The target is the tRNA threonylcarbamoyladenosine biosynthesis protein TsaE, from Bacillota: MKLELITETPQETKNLGEKMGSLSEPNMVWTMSGDLGAGKTTLTQGIARGLGITRTVSSPTFTILKIYQGRLPLYHFDAYRLEGTHQELGFEEMIDGEGLTVIEWPEYMEDLEQTEPLRITLHRLGEDRRRIVLETENEKYAALMEALK

The starting design is an 88-residue minibinder: GKIKLSVIDGGNAPEKLGKQLEKVFRKFLDKKKAKKAVKKIRKAVKKVKKPGIAGVAKLLAQLIRMKEFNKMKRKHDLDVEIIILPPQ

The predicted pose of the binder on its target:
Amino acid sequence: MKLELITETPQETKNLGEKMGSLSEPNMVWTMSGDLGAGKTTLTQGIARGLGITRTVSSPTFTILKIYQGRLPLYHFDAYRLEGTHQELGFEEMIDGEGLTVIEWPEYMEDLEQTEPLRITLHRLGEDRRRIVLETENEKYAALMEALK
Amino acid sequence: GKIKLSVIDGGNAPEKLGKQLEKVFRKFLDKKKAKKAVKKIRKAVKKVKKPGIAGVAKLLAQLIRMKEFNKMKRKHDLDVEIIILPPQ
Repeated sequence: MKLELITETPQETKNLGEKMGSLSEPNMVWTMSGDLGAGKTTLTQGIARGLGITRTVSSPTFTILKIYQGRLPLYHFDAYRLEGTHQELGFEEMIDGEGLTVIEWPEYMEDLEQTEPLRITLHRLGEDRRRIVLETENEKYAALMEALK
Repeated sequence: GKIKLSVIDGGNAPEKLGKQLEKVFRKFLDKKKAKKAVKKIRKAVKKVKKPGIAGVAKLLAQLIRMKEFNKMKRKHDLDVEIIILPPQ
């Protein structure tokens, strides 16, 4: 399954995240890829809002995991610092939690693809304009993907 | 509430984080539940078998699946932040 969306402003990116967060269910795993400045933080702030998390969501330097309590727990992993760790770390067991897991820099976590995540890729098309690609092999995301069309 | 834990990246980082988590469990859980959670986190630390930040990531993956941890977070409305500082 694949869906492409275009957002014209940071607020539209945040609104998309809010809709996605409102549609989230326990044991969902979303991966988030894109260069610095591609809008990952903006989308994550929206996702958190969609879960009813009103606190400021940030990505402080050196944080590897943040957990926020909302309608579901939001587990926000940032794997940027895991570059070069290689090999089987057993991450296939990490996903069976009670809430939504969002992973930035998923390319630094091995075995994550075996969980069949919802893959989110953000591309800059301009200063504020973004292309957001959603892709998955897991049918459990079909209703979410359909609702976002 | 908020729990903020930090360790320095290095060979024993998973063990040091594990000990901090034991203290957290003893603070927020009753004696019986804390004992169970401490036993589980000690087992998870031993299972990690990886040093440094890689081992920490594996430990955290196991932590978020622990029923005791999840119930504690809900009961006390806790946000959690885990920080790994670069080595000196």

The site centres on the target's F62 to Q69 stretch, which runs from a loop into a strand and pairs with the binder's second strand. The binder's third helix lies across the neighbouring nonpolar surface, formed by target I64, L65, F77, L82 and F91, and its fourth helix reaches target I67, Y75 and E98. All structures and outcomes here are computed, and none comes from an experiment.

The first trial is L60F, in the binder's third helix, where the leucine rests against target I64, L65 and F77. The variant scores far below the starting design. Of those partners the phenylalanine keeps only L65, and binder N70 loses its hydrogen bond to target Y75. The rigid ring probably fits this space poorly and unsettles the nearby contacts.

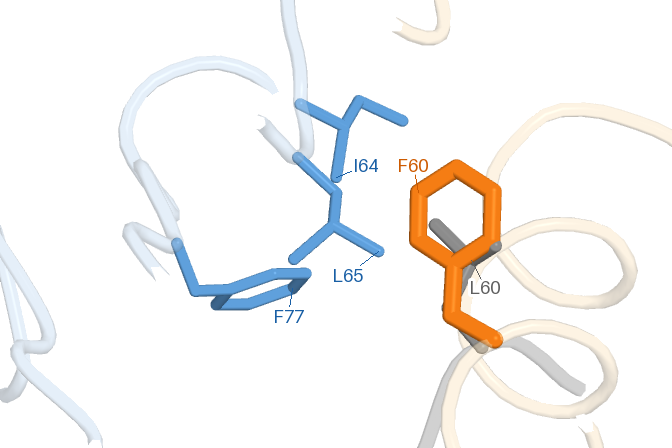
Binder change L60F beside target I64, L65 and F77, with the old side chain in gray, the new one in orange and target residues in blue. The close-ups each come from a single predicted structure, whose polar contacts are dashed; some don't hold up in repeat predictions, and the text doesn't count them.

A57F enlarges an alanine on the same helix that touches target L82 and F91. Predicted binding is essentially unchanged, and the alanine stays. The ring additionally reaches target I64, F77, L89 and M109, but binder I53 loses touch with target I64, so gains and losses may cancel.

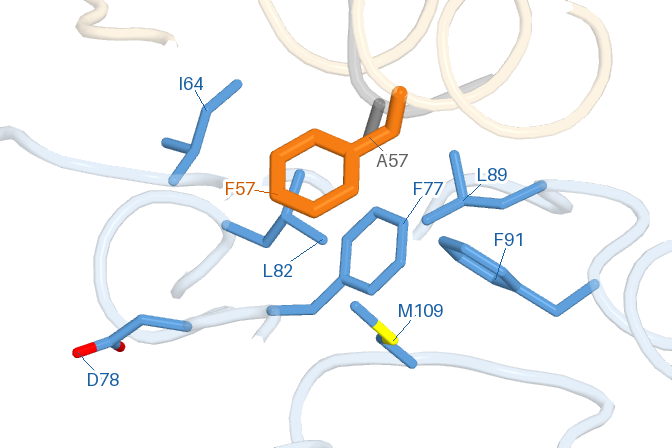
Binder change A57F among target I64, F77, L82, L89, F91 and M109.

Binder R65, further along that helix, lies against target E93 and D96 and forms a salt bridge with E93. With R65K, the design scores level with the start, and the change is not kept. Lysine retains both partners and the salt bridge, suggesting that either positive side chain suits this acidic patch.

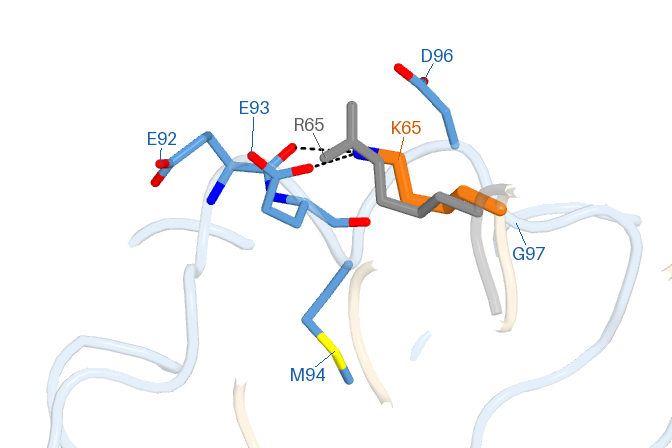
Binder change R65K near target E92, E93, M94 and D96.

L60M puts a flexible side chain in place of the leucine that meets target I64, L65 and F77. This is predicted to diminish binding sharply. Methionine holds on to target I64 and L65 but, like phenylalanine, misses F77. Both replacements are nonpolar, so leucine's branched shape seems to matter beyond its hydrophobicity.

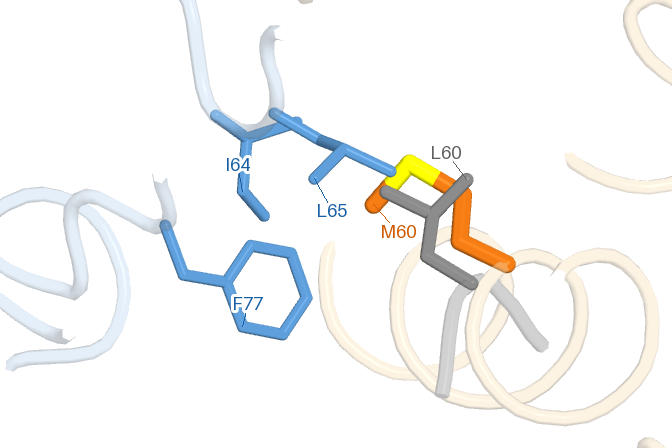
Binder change L60M with target I64, L65 and F77.

Binder I53, early in the third helix, nestles among target I64, R81 and L82. By the model, I53M is much less likely to bind than the start. Methionine touches only target L82, and binder L60 and I64 both come away from target F77. The compact isoleucine may help seat the whole helix.

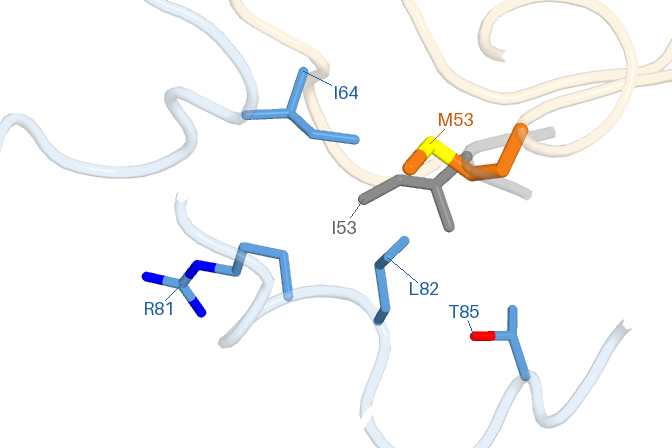
Binder change I53M with target I64, R81, L82 and T85.

L85I alters the end of the binder's second strand, where leucine leans on target F62. It scores below the start. Isoleucine finds no steady partner, and the backbone hydrogen bond from binder I84 to target R81 disappears. Branching closer to the backbone probably leaves the side chain poorly placed to meet the aromatic ring.

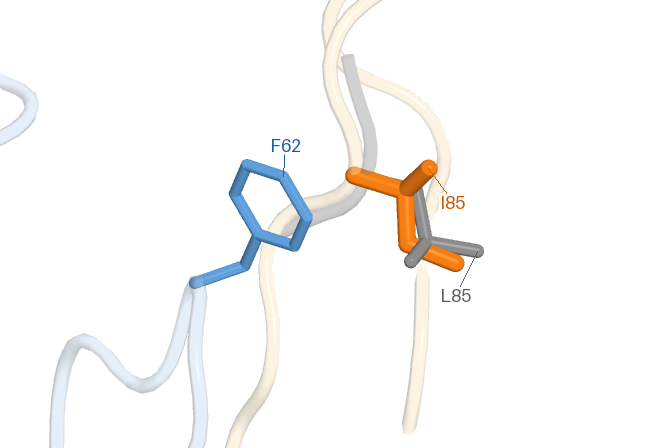
Binder change L85I next to target F62.

At the other end of that strand, L78Y replaces a leucine that only grazes target I67 and Q69. The model makes this variant less likely to bind than the start. Tyrosine brushes the same residues just as lightly, and the contacts do not explain the drop.

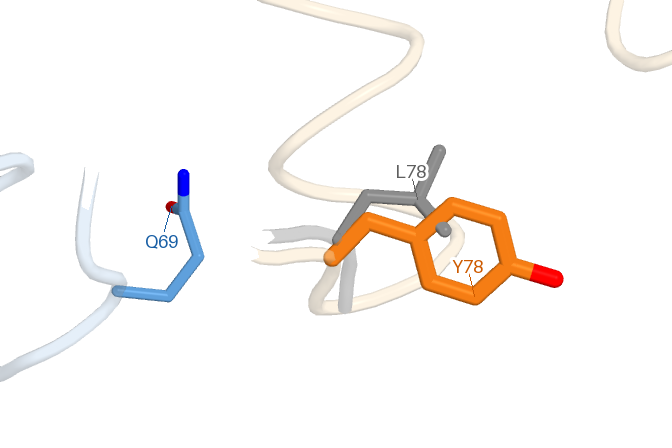
Binder change L78Y next to target Q69.

V80L lengthens a strand residue that both touches target I67 and shares a backbone hydrogen bond with it. The variant scores about the same as the start, so valine remains. Leucine preserves both interactions, which suggests that the position has room for a somewhat larger aliphatic side chain.

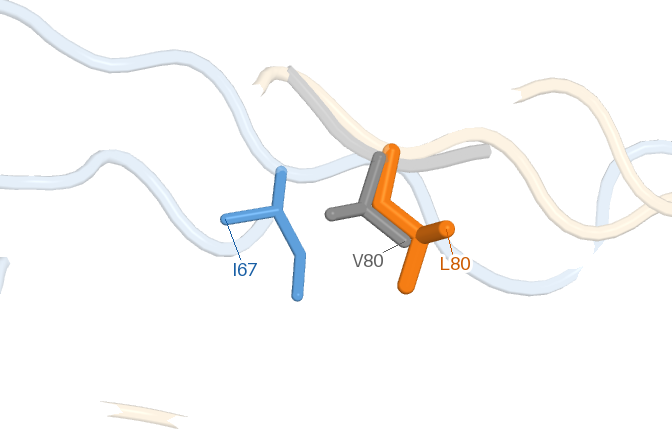
Binder change V80L against target I67.

The next trial combines V80E, E81V and L85F in the second strand. Beforehand, binder V80 pairs with target I67, binder E81 contacts target T63 and K66, and binder L85 meets target F62. Together the changes are predicted to diminish binding relative to the start. The strand slips by one residue: binder V81 now pairs with target I67, binder F85 pairs with target F62, and binder E80 forms a salt bridge with target R55. Side chains alternate between the faces of a strand, so swapping a nonpolar residue with its charged neighbour plausibly drives the slip, though no single change can be blamed.

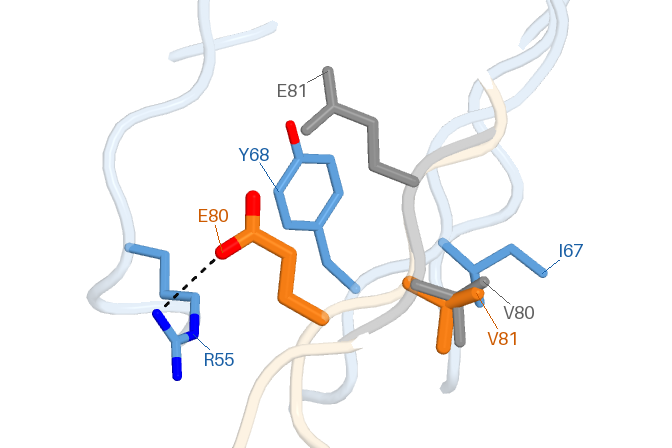
Binder changes E81V and V80E near target R55, I67 and Y68, with the old binder laid onto the new pose.

A61F, I83A and I84V also come together. Binder A61, in the third helix, touches target F91. On the strand, binder I83 lies against target F62, while binder I84 touches target I64 and makes backbone hydrogen bonds to target F62 and R81. The combination scores above the start and becomes the best design so far. Binder F61 reaches target F77, L89, M94 and M109, and the two smaller strand residues keep their predecessors' contacts. Filling that hydrophobic pocket is a likely source of the gain, but the trial does not separate the three changes.

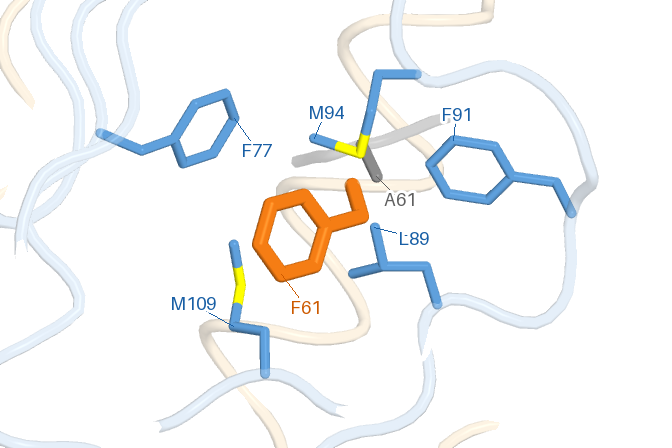
Binder change A61F among target F77, L89, F91, M94 and M109.

On this new background, D79Y replaces a strand aspartate that forms a salt bridge with target R55, touches target Y68 and hydrogen-bonds to the backbone of target Q69. The change is predicted to boost binding and is carried forward. Tyrosine lies against target R55, K66 and Y68. Its broad ring can cover the nonpolar stems of arginine and lysine, which may be worth more than an exposed salt bridge.

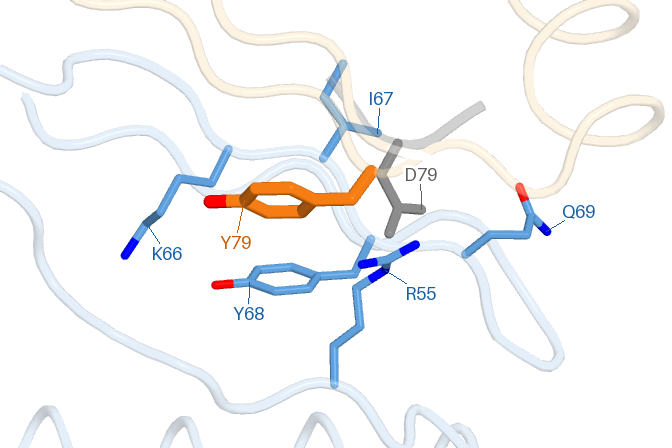
Binder change D79Y with target R55, K66, Y68 and Q69.

K50N falls in the loop before the third helix, where the lysine touches and hydrogen-bonds to target Q87. The result is on a par with the best design so far, which keeps its lysine. Asparagine makes the same contacts, so a positive charge appears unnecessary here.

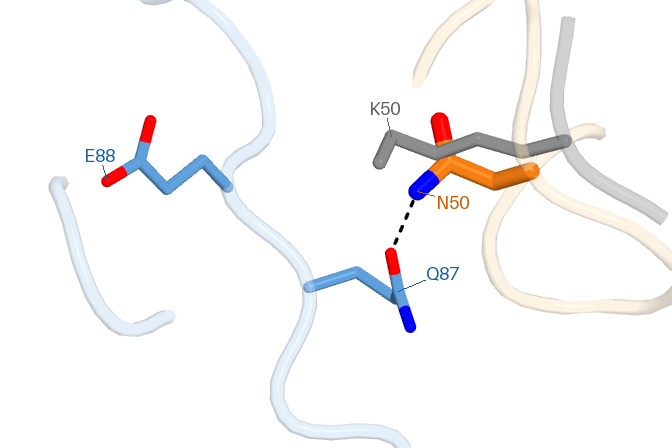
Binder change K50N near target Q87 and E88.

In the fourth helix, F69S exchanges a ring that rests on target I67 for a small polar side chain. The variant scores far below the best design so far. The model cannot place it reliably on the target, leaving no new contacts to interpret. The ring may be needed to cover target I67, to support the binder's own fold, or both.

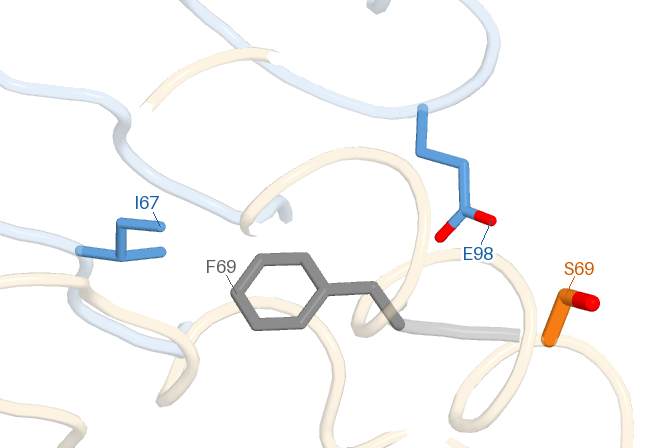
Binder change F69S near target I67 and E98, with the variant laid onto the earlier design's pose.

I53T returns to the isoleucine that sits among target I64, R81 and L82. By the model, it is less likely to bind than the best design so far. Threonine keeps target R81 and L82 but loses target I64, and binder D9 and V84 give up their polar links to R81. Together with the methionine result, this suggests that the position needs both isoleucine's branching and its nonpolar bulk.

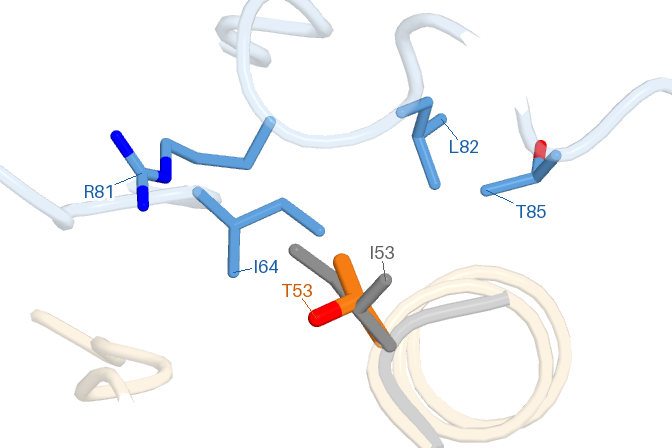
Binder change I53T with target I64, R81, L82 and T85.

K73I removes a charge from the fourth helix, at a lysine that lies against target I67. It scores above the best design so far and takes its place. Isoleucine keeps that contact, while binder R74 trades its salt bridge with target E98 for hydrogen bonds to target Q69 and the backbone of G70. Binder L78 also gains a backbone hydrogen bond to target Q69. A fully nonpolar neighbour probably suits target I67 better and may let the adjoining residues settle.

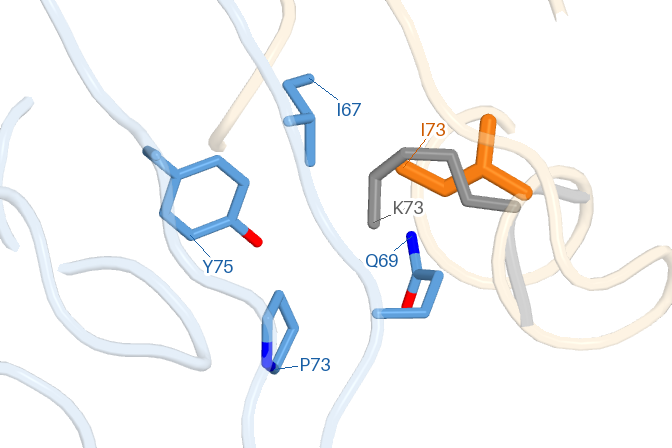
Binder change K73I with target I67, Q69, P73 and Y75.

D9S, R65E and F69M are tried as a set. Going in, binder D9 forms a salt bridge from a loop to target R81, binder R65 touches target E93, and binder F69 covers target I67. The set is predicted to diminish binding greatly against the best design so far. None of the new residues holds a steady contact, and binder I73 also parts from target I67. A lost salt bridge, repulsion at the acidic patch and the missing ring could each contribute, but their shares cannot be told apart.

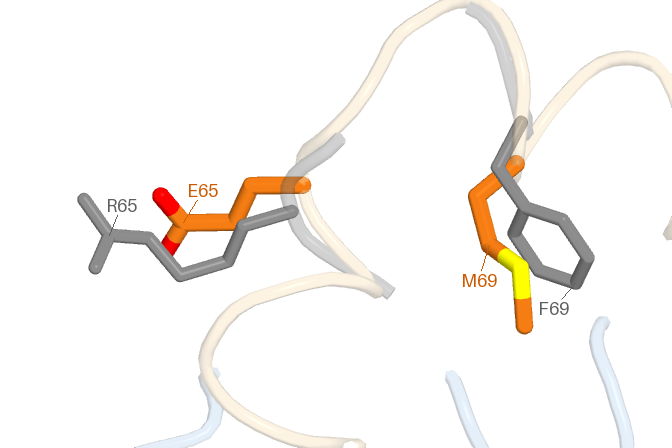
Binder changes R65E and F69M, with the old binder laid onto the new pose and no target residue close enough to be drawn.

The best design overall carries A61F, K73I, D79Y, I83A and I84V. It scores far above the start, and its interface is predicted with confidence.

Its sequence is: GKIKLSVIDGGNAPEKLGKQLEKVFRKFLDKKKAKKAVKKIRKAVKKVKKPGIAGVAKLLFQLIRMKEFNKMIRKHDLYVEIAVLPPQ

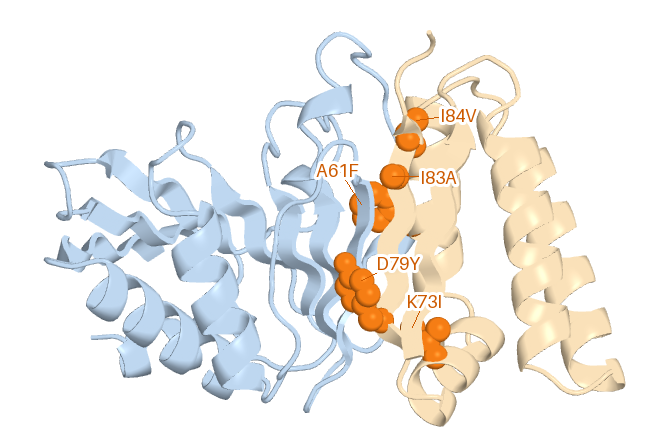
The whole final complex, with the target in pale blue, the binder in pale orange and the side chains that differ from the start as orange spheres.

Against this target, the predictions favor a binder that pairs a strand with the target's F62 to Q69 stretch and covers the adjoining hydrophobic surface with well-fitted helix side chains. Binder positions 80, 82 and 84 carry the backbone pairing, with valine or leucine suitable at 80. Tyrosine is preferred to aspartate at 79, beside target R55, K66 and Y68, and leucine to isoleucine at 85, beside target F62. On the binder's helices, the favored residues are isoleucine at 53, leucine at 60, and phenylalanine at 69 with isoleucine at 73 around target I67. Phenylalanine at binder 61, tested only alongside other changes, ends up in a pocket of target F77, F91, M94, I95, I103 and M109. Either arginine or lysine serves at binder 65, facing target E93.

The predictions disfavor reshaping binder 53 or 60, even with another nonpolar residue, removing the ring at 69, or placing tyrosine at 78. Combined changes also argue, less directly, against disturbing the strand's nonpolar and charged alternation or facing target E93 with an acid. Extra contact alone, as with phenylalanine at binder 57, need not improve predicted binding.